Engineer: The target is an autophagy-related protein from Mucor.

Target sequence: MTTTSKPASFKSRHSFDARLKESKRILSKYPDRIPIICEKVEGNNIARMAKQKYLIPSDICLGQFIYSIRKHIRLSEEKAIYMYIGGNIPAVSESLASLYAQYKDQDGFLYLNYAGENTFGCAL

Starting binder: GLKSDELEGWTVYHIEGKPSPEFFERVLSYLRAQLQRALDRILASDKYSEEQKAKKKAIHERVTQ

Backbone model:
């Protein structure tokens, strides 16, 4: 019996061509925005957001986006949240434009992952 | 601050009003304090090796720039 384990990630749910078409489509409508896919790090006990697709003004810093996420998931004020891009945790003061230029995927999206203080998710 | 709408499955953020340098600095200060508390808990824990603590401290220094 073959067991297939599918990640719940946006990339696993949508083909590269579909993702590239979508990023091109949405950027033509909102050329001054950064198209972001933001997903929870799996195995972390932080609350999962219902939405994964975000269009953010390019001059907004990562910290402001994190602040918005905290409000959305109603994270306790004493708890930290970490934002990952691949294996990196960028500075909270970096602009999303800078991060997009540096880390955008070949499909045109910027992929962010968030985790709480649970160390099991810190392998990234 | 930021205000959002839902459009075609996207959460679209807009800047409401002119950004205040003071609000921006308060947001960063708030996040840096939370990150510092997380690091302090890690450094005080005996669940981590000294090598792991050094790596987490280096990450903290980068993230809070």
């Amino acid at each position: 019996m073959t067991t297939t384990s599918k990640p719940a990630s946006f990339k696993s749910r949508h083909s590269f061509d579909a993702r590239l078409k979508e990023s091109k489509r949405i950027l033509s409508k909102y050329p001054d925005r950064i198209p972001i896919i933001c997903e929870k790090v799996e195995g972390n006990n932080i609350a999962r957001m219902a939405k994964q697709k975000y269009l953010i003004p390019s001059d907004i810093c990562l910290g402001q986006f994190i602040y918005s996420i905290r409000k959305h998931i109603r994270l306790s004020e004493e708890k930290a949240i970490y934002m990952y891009i691949g294996g990196n945790i960028p500075a909270v003061s970096e602009s999303l434009a800078s991060l997009y230029a540096q880390y955008k995927d070949q499909d045109g999206f910027l992929y962010l992952n968030y985790a709480g203080e649970n160390t099991f998710g810190c392998a990234l | 601050g930021l205000k959002s709408d839902e459009l075609e499955g996207w959460t679209v953020y807009h800047i409401e009003g002119k950004p205040s340098p003071e609000f921006f600095e308060r947001v960063l200060s708030y996040l840096r304090a939370q990150l510092q508390r997380a690091l302090d808990r890690i450094l005080a824990s005996d669940k981590y090796s000294e090598e792991q603590k050094a790596k987490k401290k280096a990450i903290h220094e980068r993230v809070t720039q």

Analyst: All structures and binding outcomes here are computed, not measured.

Engineer: Does R to Y at position 41 make the binder stickier?

Analyst: No, it is predicted to be less sticky. In the binder's first helix, arginine forms a salt bridge with target E117. Tyrosine finds no steady contact, and binder I59 also leaves target I89. Losing the charge pair probably hurts. The starting design remains the current lead, and only improvements carry forward.

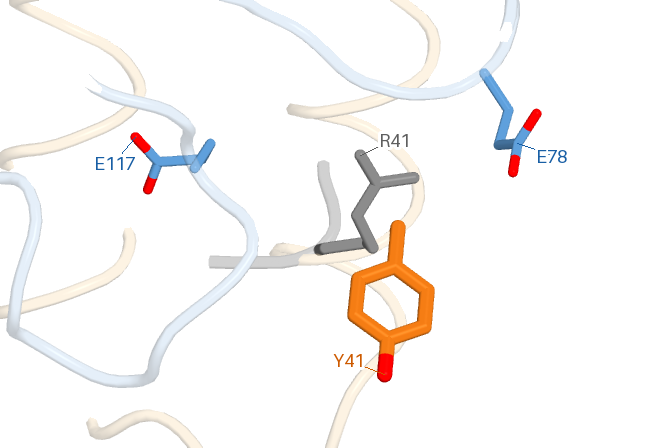
R to Y at position 41 near target E78 and E117, with the old side chain gray, the new orange and target residues blue. In every panel, a dashed line is a polar contact in that particular model; the description keeps to bonds found in a majority of the models.

Engineer: How would you characterise A to I at position 38?

Analyst: Neutral: predicted binding is unaltered. This first-helix residue trades packing against target E117 for E78 and A80. Contacts elsewhere come and go, so the exchanges may balance.

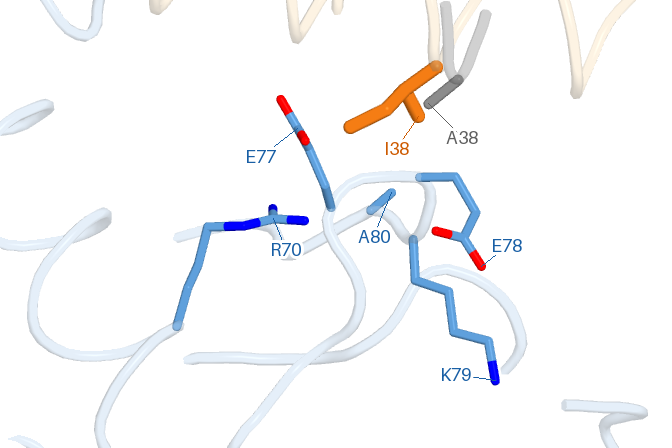
A to I at position 38, the old binder overlaid on the new pose, with target R70, E78 and A80.

Engineer: Does Y to T at position 48 make a better binder?

Analyst: No, it is predicted to be no different. The loop tyrosine only grazes target T119 and threonine has no stable partner, so there seems little to lose.

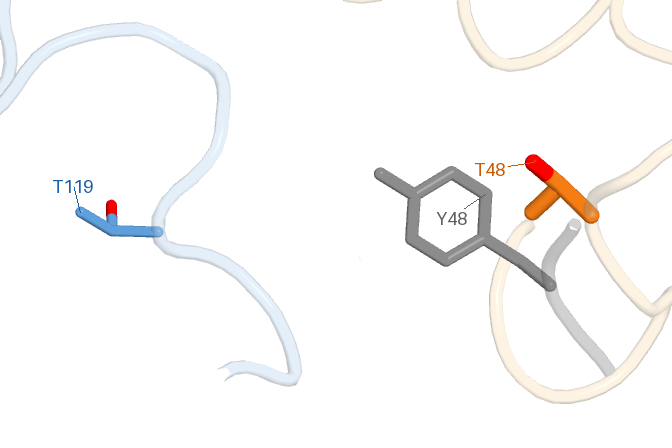
Y to T at position 48, beside target T119.

Engineer: Does L to K at position 2 impair binding?

Analyst: No, modelled binding is left intact. This loop position loses its packing on target I60, and binder Y13 loses hydrogen bonds. Binder E8 gains contacts with target R25, I26 and Y30, perhaps compensating.

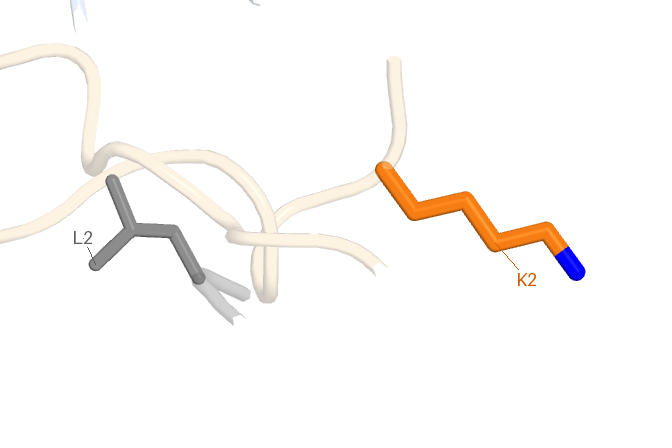
L to K at position 2, the old binder overlaid on the new pose.

Engineer: Is the binder stickier with L to M at position 31?

Analyst: No, less sticky in the prediction. Leucine in the first helix rests against target G63 and I66. Methionine keeps both and reaches target Y67 and R70, so contacts alone don't explain the decline. Compact, branched leucine may fit better than a flexible chain.

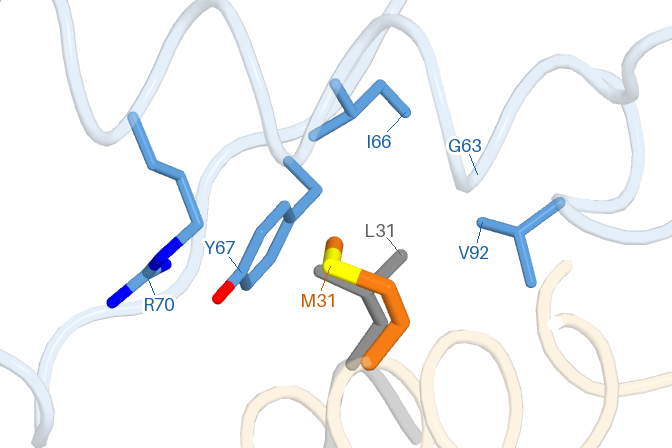
L to M at position 31, with target G63, I66, Y67 and R70.

Engineer: What is the effect of Q to I at position 65?

Analyst: Neutral for computed binding. The binder's terminal residue hydrogen-bonds to target S93 through its backbone in both versions, which may be why the side chain matters little.

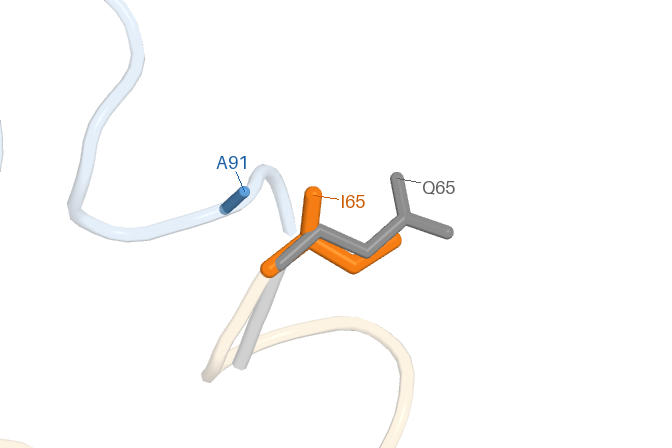
Q to I at position 65, near target A91.

Engineer: Does Y to F at position 48 improve the binder?

Analyst: No, expected binding is about the same. Removing the hydroxyl leaves this loop residue without even its faint touch on target T119. As with threonine, nothing important seems lost.

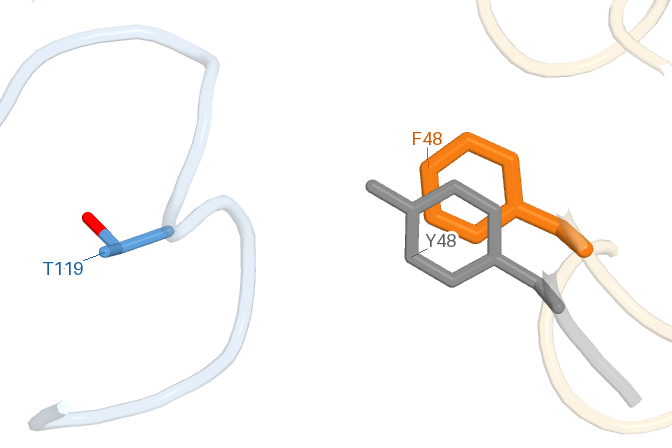
Y to F at position 48, beside target T119.

Engineer: Does E to P at position 50 harm binding?

Analyst: No, predicted binding holds. Neither residue engages the target consistently. Proline can disrupt helices, but appears tolerated at this spot in the binder's second helix.

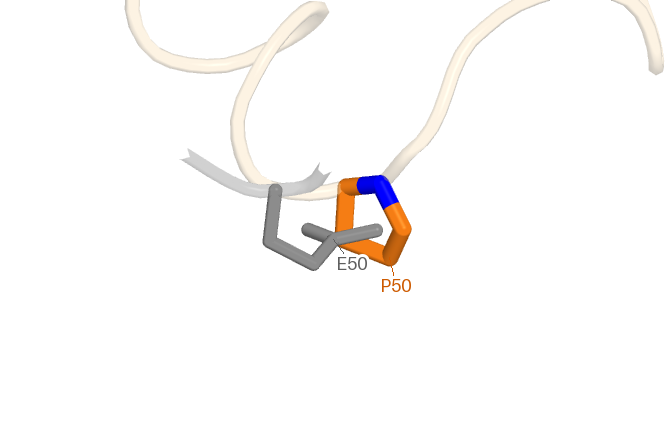
E to P at position 50 of the binder.

Engineer: Does R to I at position 41 add stickiness?

Analyst: No, the binder is modelled as less sticky. Isoleucine merely brushes target E117 and cannot form arginine's salt bridge. Both uncharged replacements fare worse, suggesting that the positive charge matters. The current lead is still the starting design.

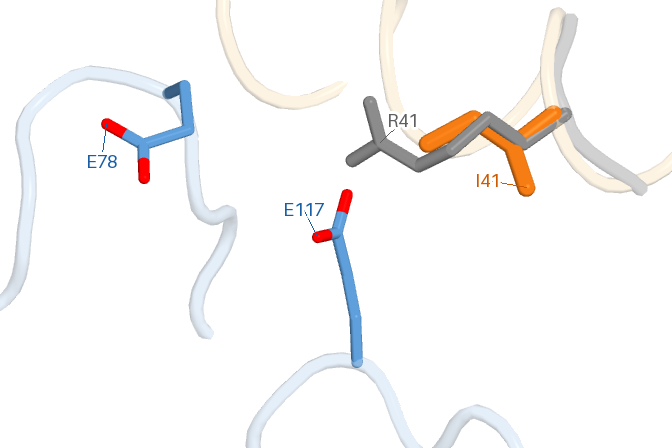
R to I at position 41, with target E78 and E117.

Engineer: How does F to V at position 24 affect binding?

Analyst: Favourably: predicted binding improves, and this becomes the current lead. Phenylalanine in the first helix lies against target Q64, whereas valine only skims C61 and Q64. Elsewhere, binder E8 gains packing on target K29 and binder L7 eases off target Y30. The contacts give no clear explanation, though less bulk may let the helix settle more comfortably.

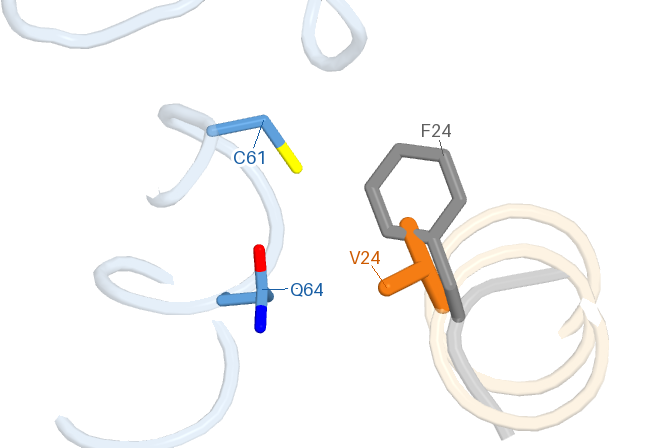
F to V at position 24, with target C61 and Q64.

Engineer: With V24 in place, does L to Y at position 35 make a better binder?

Analyst: No, it is no different by prediction. Leucine in the first helix contacts target Y82. Tyrosine keeps that, adds target A80 and V92, and hydrogen-bonds to the backbone of I81. The cost of burying a polar hydroxyl may offset those gains.

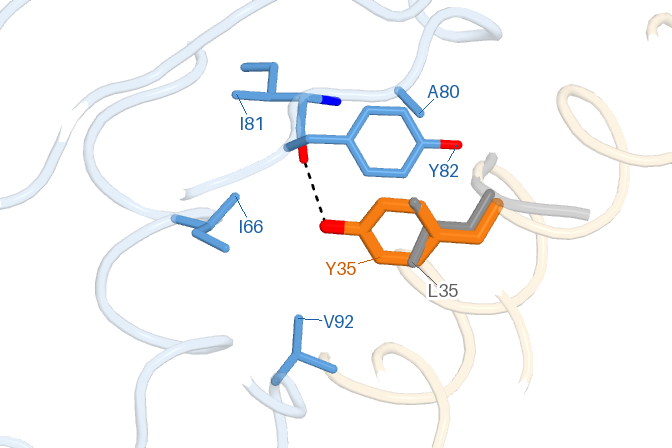
L to Y at position 35, with target A80, I81, Y82 and V92.

Engineer: Does I to R at position 15 weaken binding?

Analyst: No, computed binding is preserved. In this binder loop, arginine stays against target I60, gives up P57 and forms a salt bridge with D59. That looks like an even trade of hydrophobic packing for charge pairing.

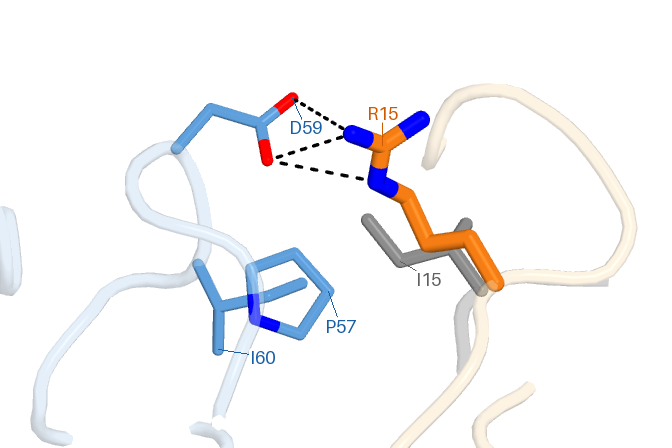
I to R at position 15, with target P57, D59 and I60.

Engineer: Does K to I at position 56 make the binder stickier?

Analyst: No, about equally sticky as modelled. This second-helix residue swaps a hydrogen bond to the backbone of target L124 for packing against F120. Binder I42 and I59 also gather on that ring, yet the cluster brings no evident benefit.

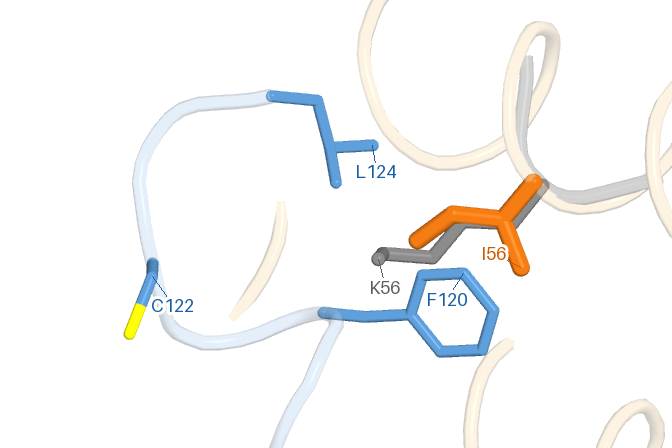
K to I at position 56, with target F120, C122 and L124.

Engineer: How would you describe R to Y at position 62?

Analyst: Neutral, with predicted binding unchanged. Arginine in the second helix lightly touches target I89 and A91, while tyrosine lies against P90. Aromatic rings often pair well with proline, but this contact may be too peripheral to matter.

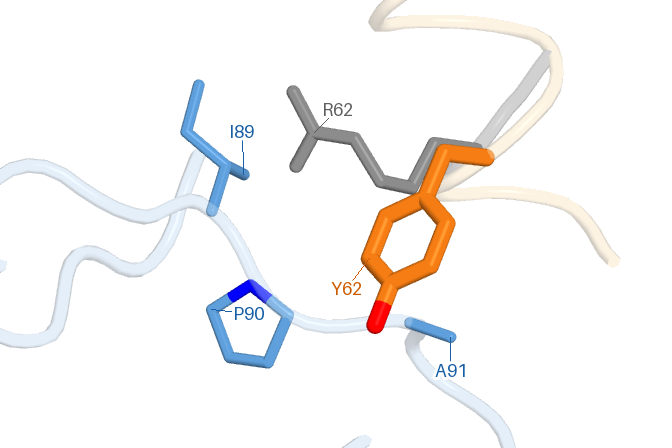
R to Y at position 62, with target I89, P90 and A91.

Engineer: Is the binder better with R to N at position 37?

Analyst: No, it is expected to bind similarly. Arginine in the first helix hydrogen-bonds to the backbone of target E77, while the shorter asparagine just grazes E78. That bond appears dispensable.

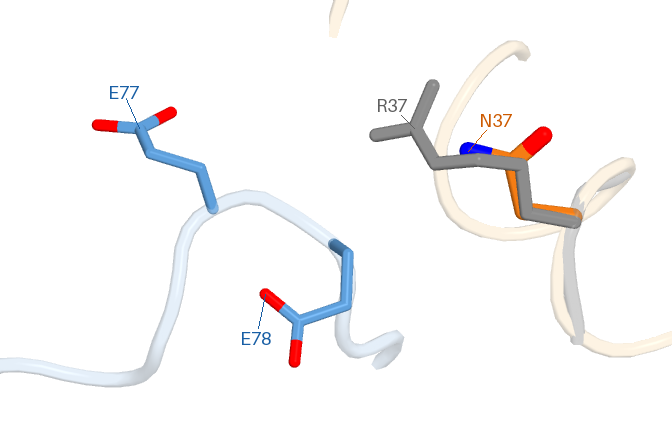
R to N at position 37, with target E77 and E78.

Engineer: Does L to Y at position 7 impair binding?

Analyst: No, it improves predicted binding, and Y7 joins V24 in the current lead. Leucine in the binder's first strand hardly reaches target Y30. Tyrosine packs against target I26, K29 and Y30, so its broad ring plausibly covers this patch better. Binder V12 and I15 gain packing too, although binder E8 loses its salt bridge with target K29.

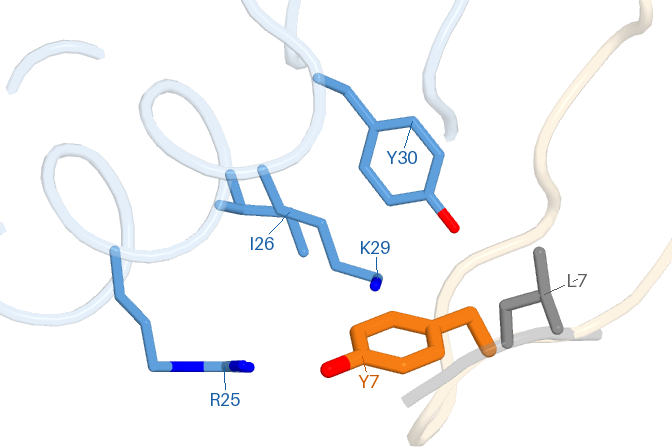
L to Y at position 7, with target R25, I26, K29 and Y30.

Engineer: On that background, does L to Y at position 35 add stickiness?

Analyst: No, predicted stickiness is again about equal. Leucine now already contacts target A80 and Y82. As in the earlier step, tyrosine adds target V92 and the bond to the I81 backbone, but here binder Y30 loses its hydrogen bond to target E77. Leucine seems sufficient.

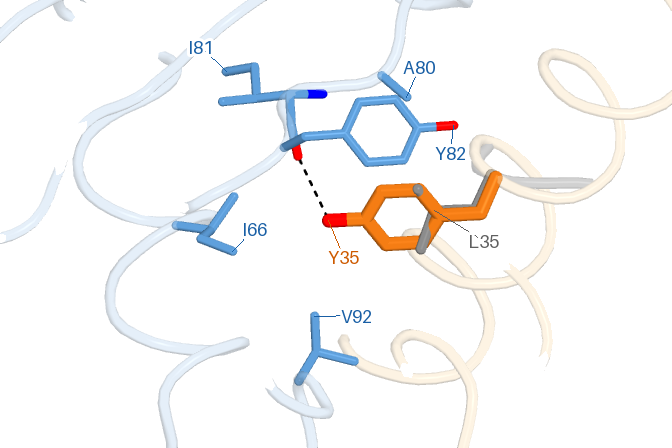
L to Y at position 35, among target I66, A80, I81, Y82 and V92.

Engineer: What effect does Q to E at position 52 have?

Analyst: A neutral one on modelled binding. Neither side chain holds a target contact from this part of the second helix, so the added charge probably has little to act on.

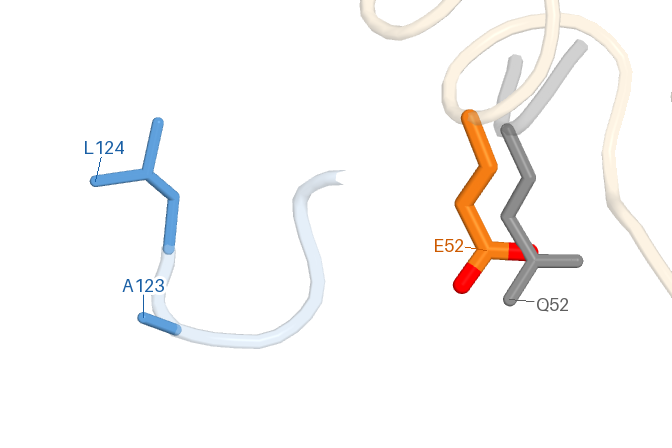
Q to E at position 52, near target A123 and L124.

Engineer: Does H to Q at position 14 make a better binder?

Analyst: No, the prediction is much the same. Both loop residues only brush target R33 and P57, suggesting a minor role in the current lead.

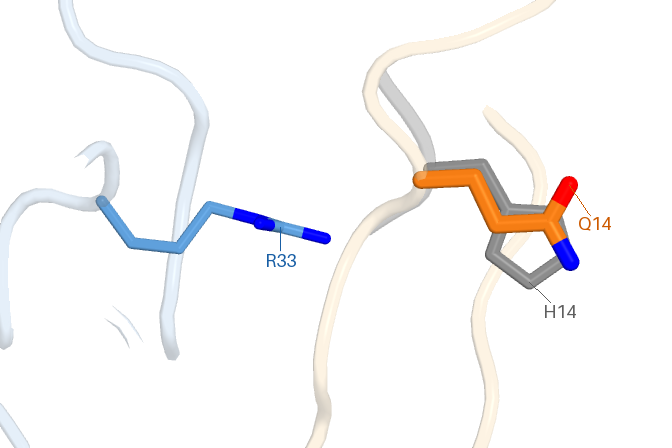
H to Q at position 14, beside target R33.

Engineer: Which design ranks best overall?

Analyst: The one with two changes, F to V at position 24 and L to Y at position 7. Its predicted binding ranks far above the start, and its interface is modelled with confidence.

Final binder: GLKSDEYEGWTVYHIEGKPSPEFVERVLSYLRAQLQRALDRILASDKYSEEQKAKKKAIHERVTQ

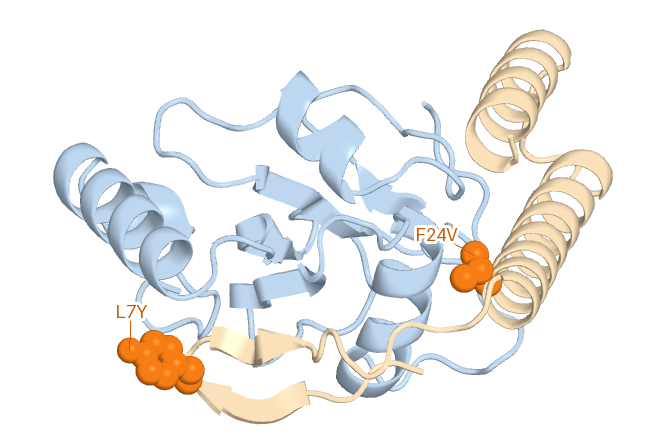
The final complex, target pale blue and binder pale orange, with binder Y7 and V24 as orange spheres.

Engineer: What does this target want from a binder?

Analyst: The predictions favour a strand and a helix gripping neighbouring surfaces. Binder T11 and Y13 pair backbones with the target strand at K53 and L55, while binder W10 nestles among target I26, P35, L55 and F109. Those binder positions are never varied, so their importance is inferred from contacts. At binder position 7, tyrosine is favoured over leucine for covering target I26, K29 and Y30.

Along the binder's first helix, the predictions favour a small hydrophobic residue at 24, leucine at 31 against target G63 and I66, and positively charged arginine at 41 facing target E117. They argue against phenylalanine's bulk at 24, methionine at 31 and uncharged replacements at 41. Extra packing at binder positions 35, 56 and 62 brings no predicted gain, so fit seems to matter more than simply adding contacts.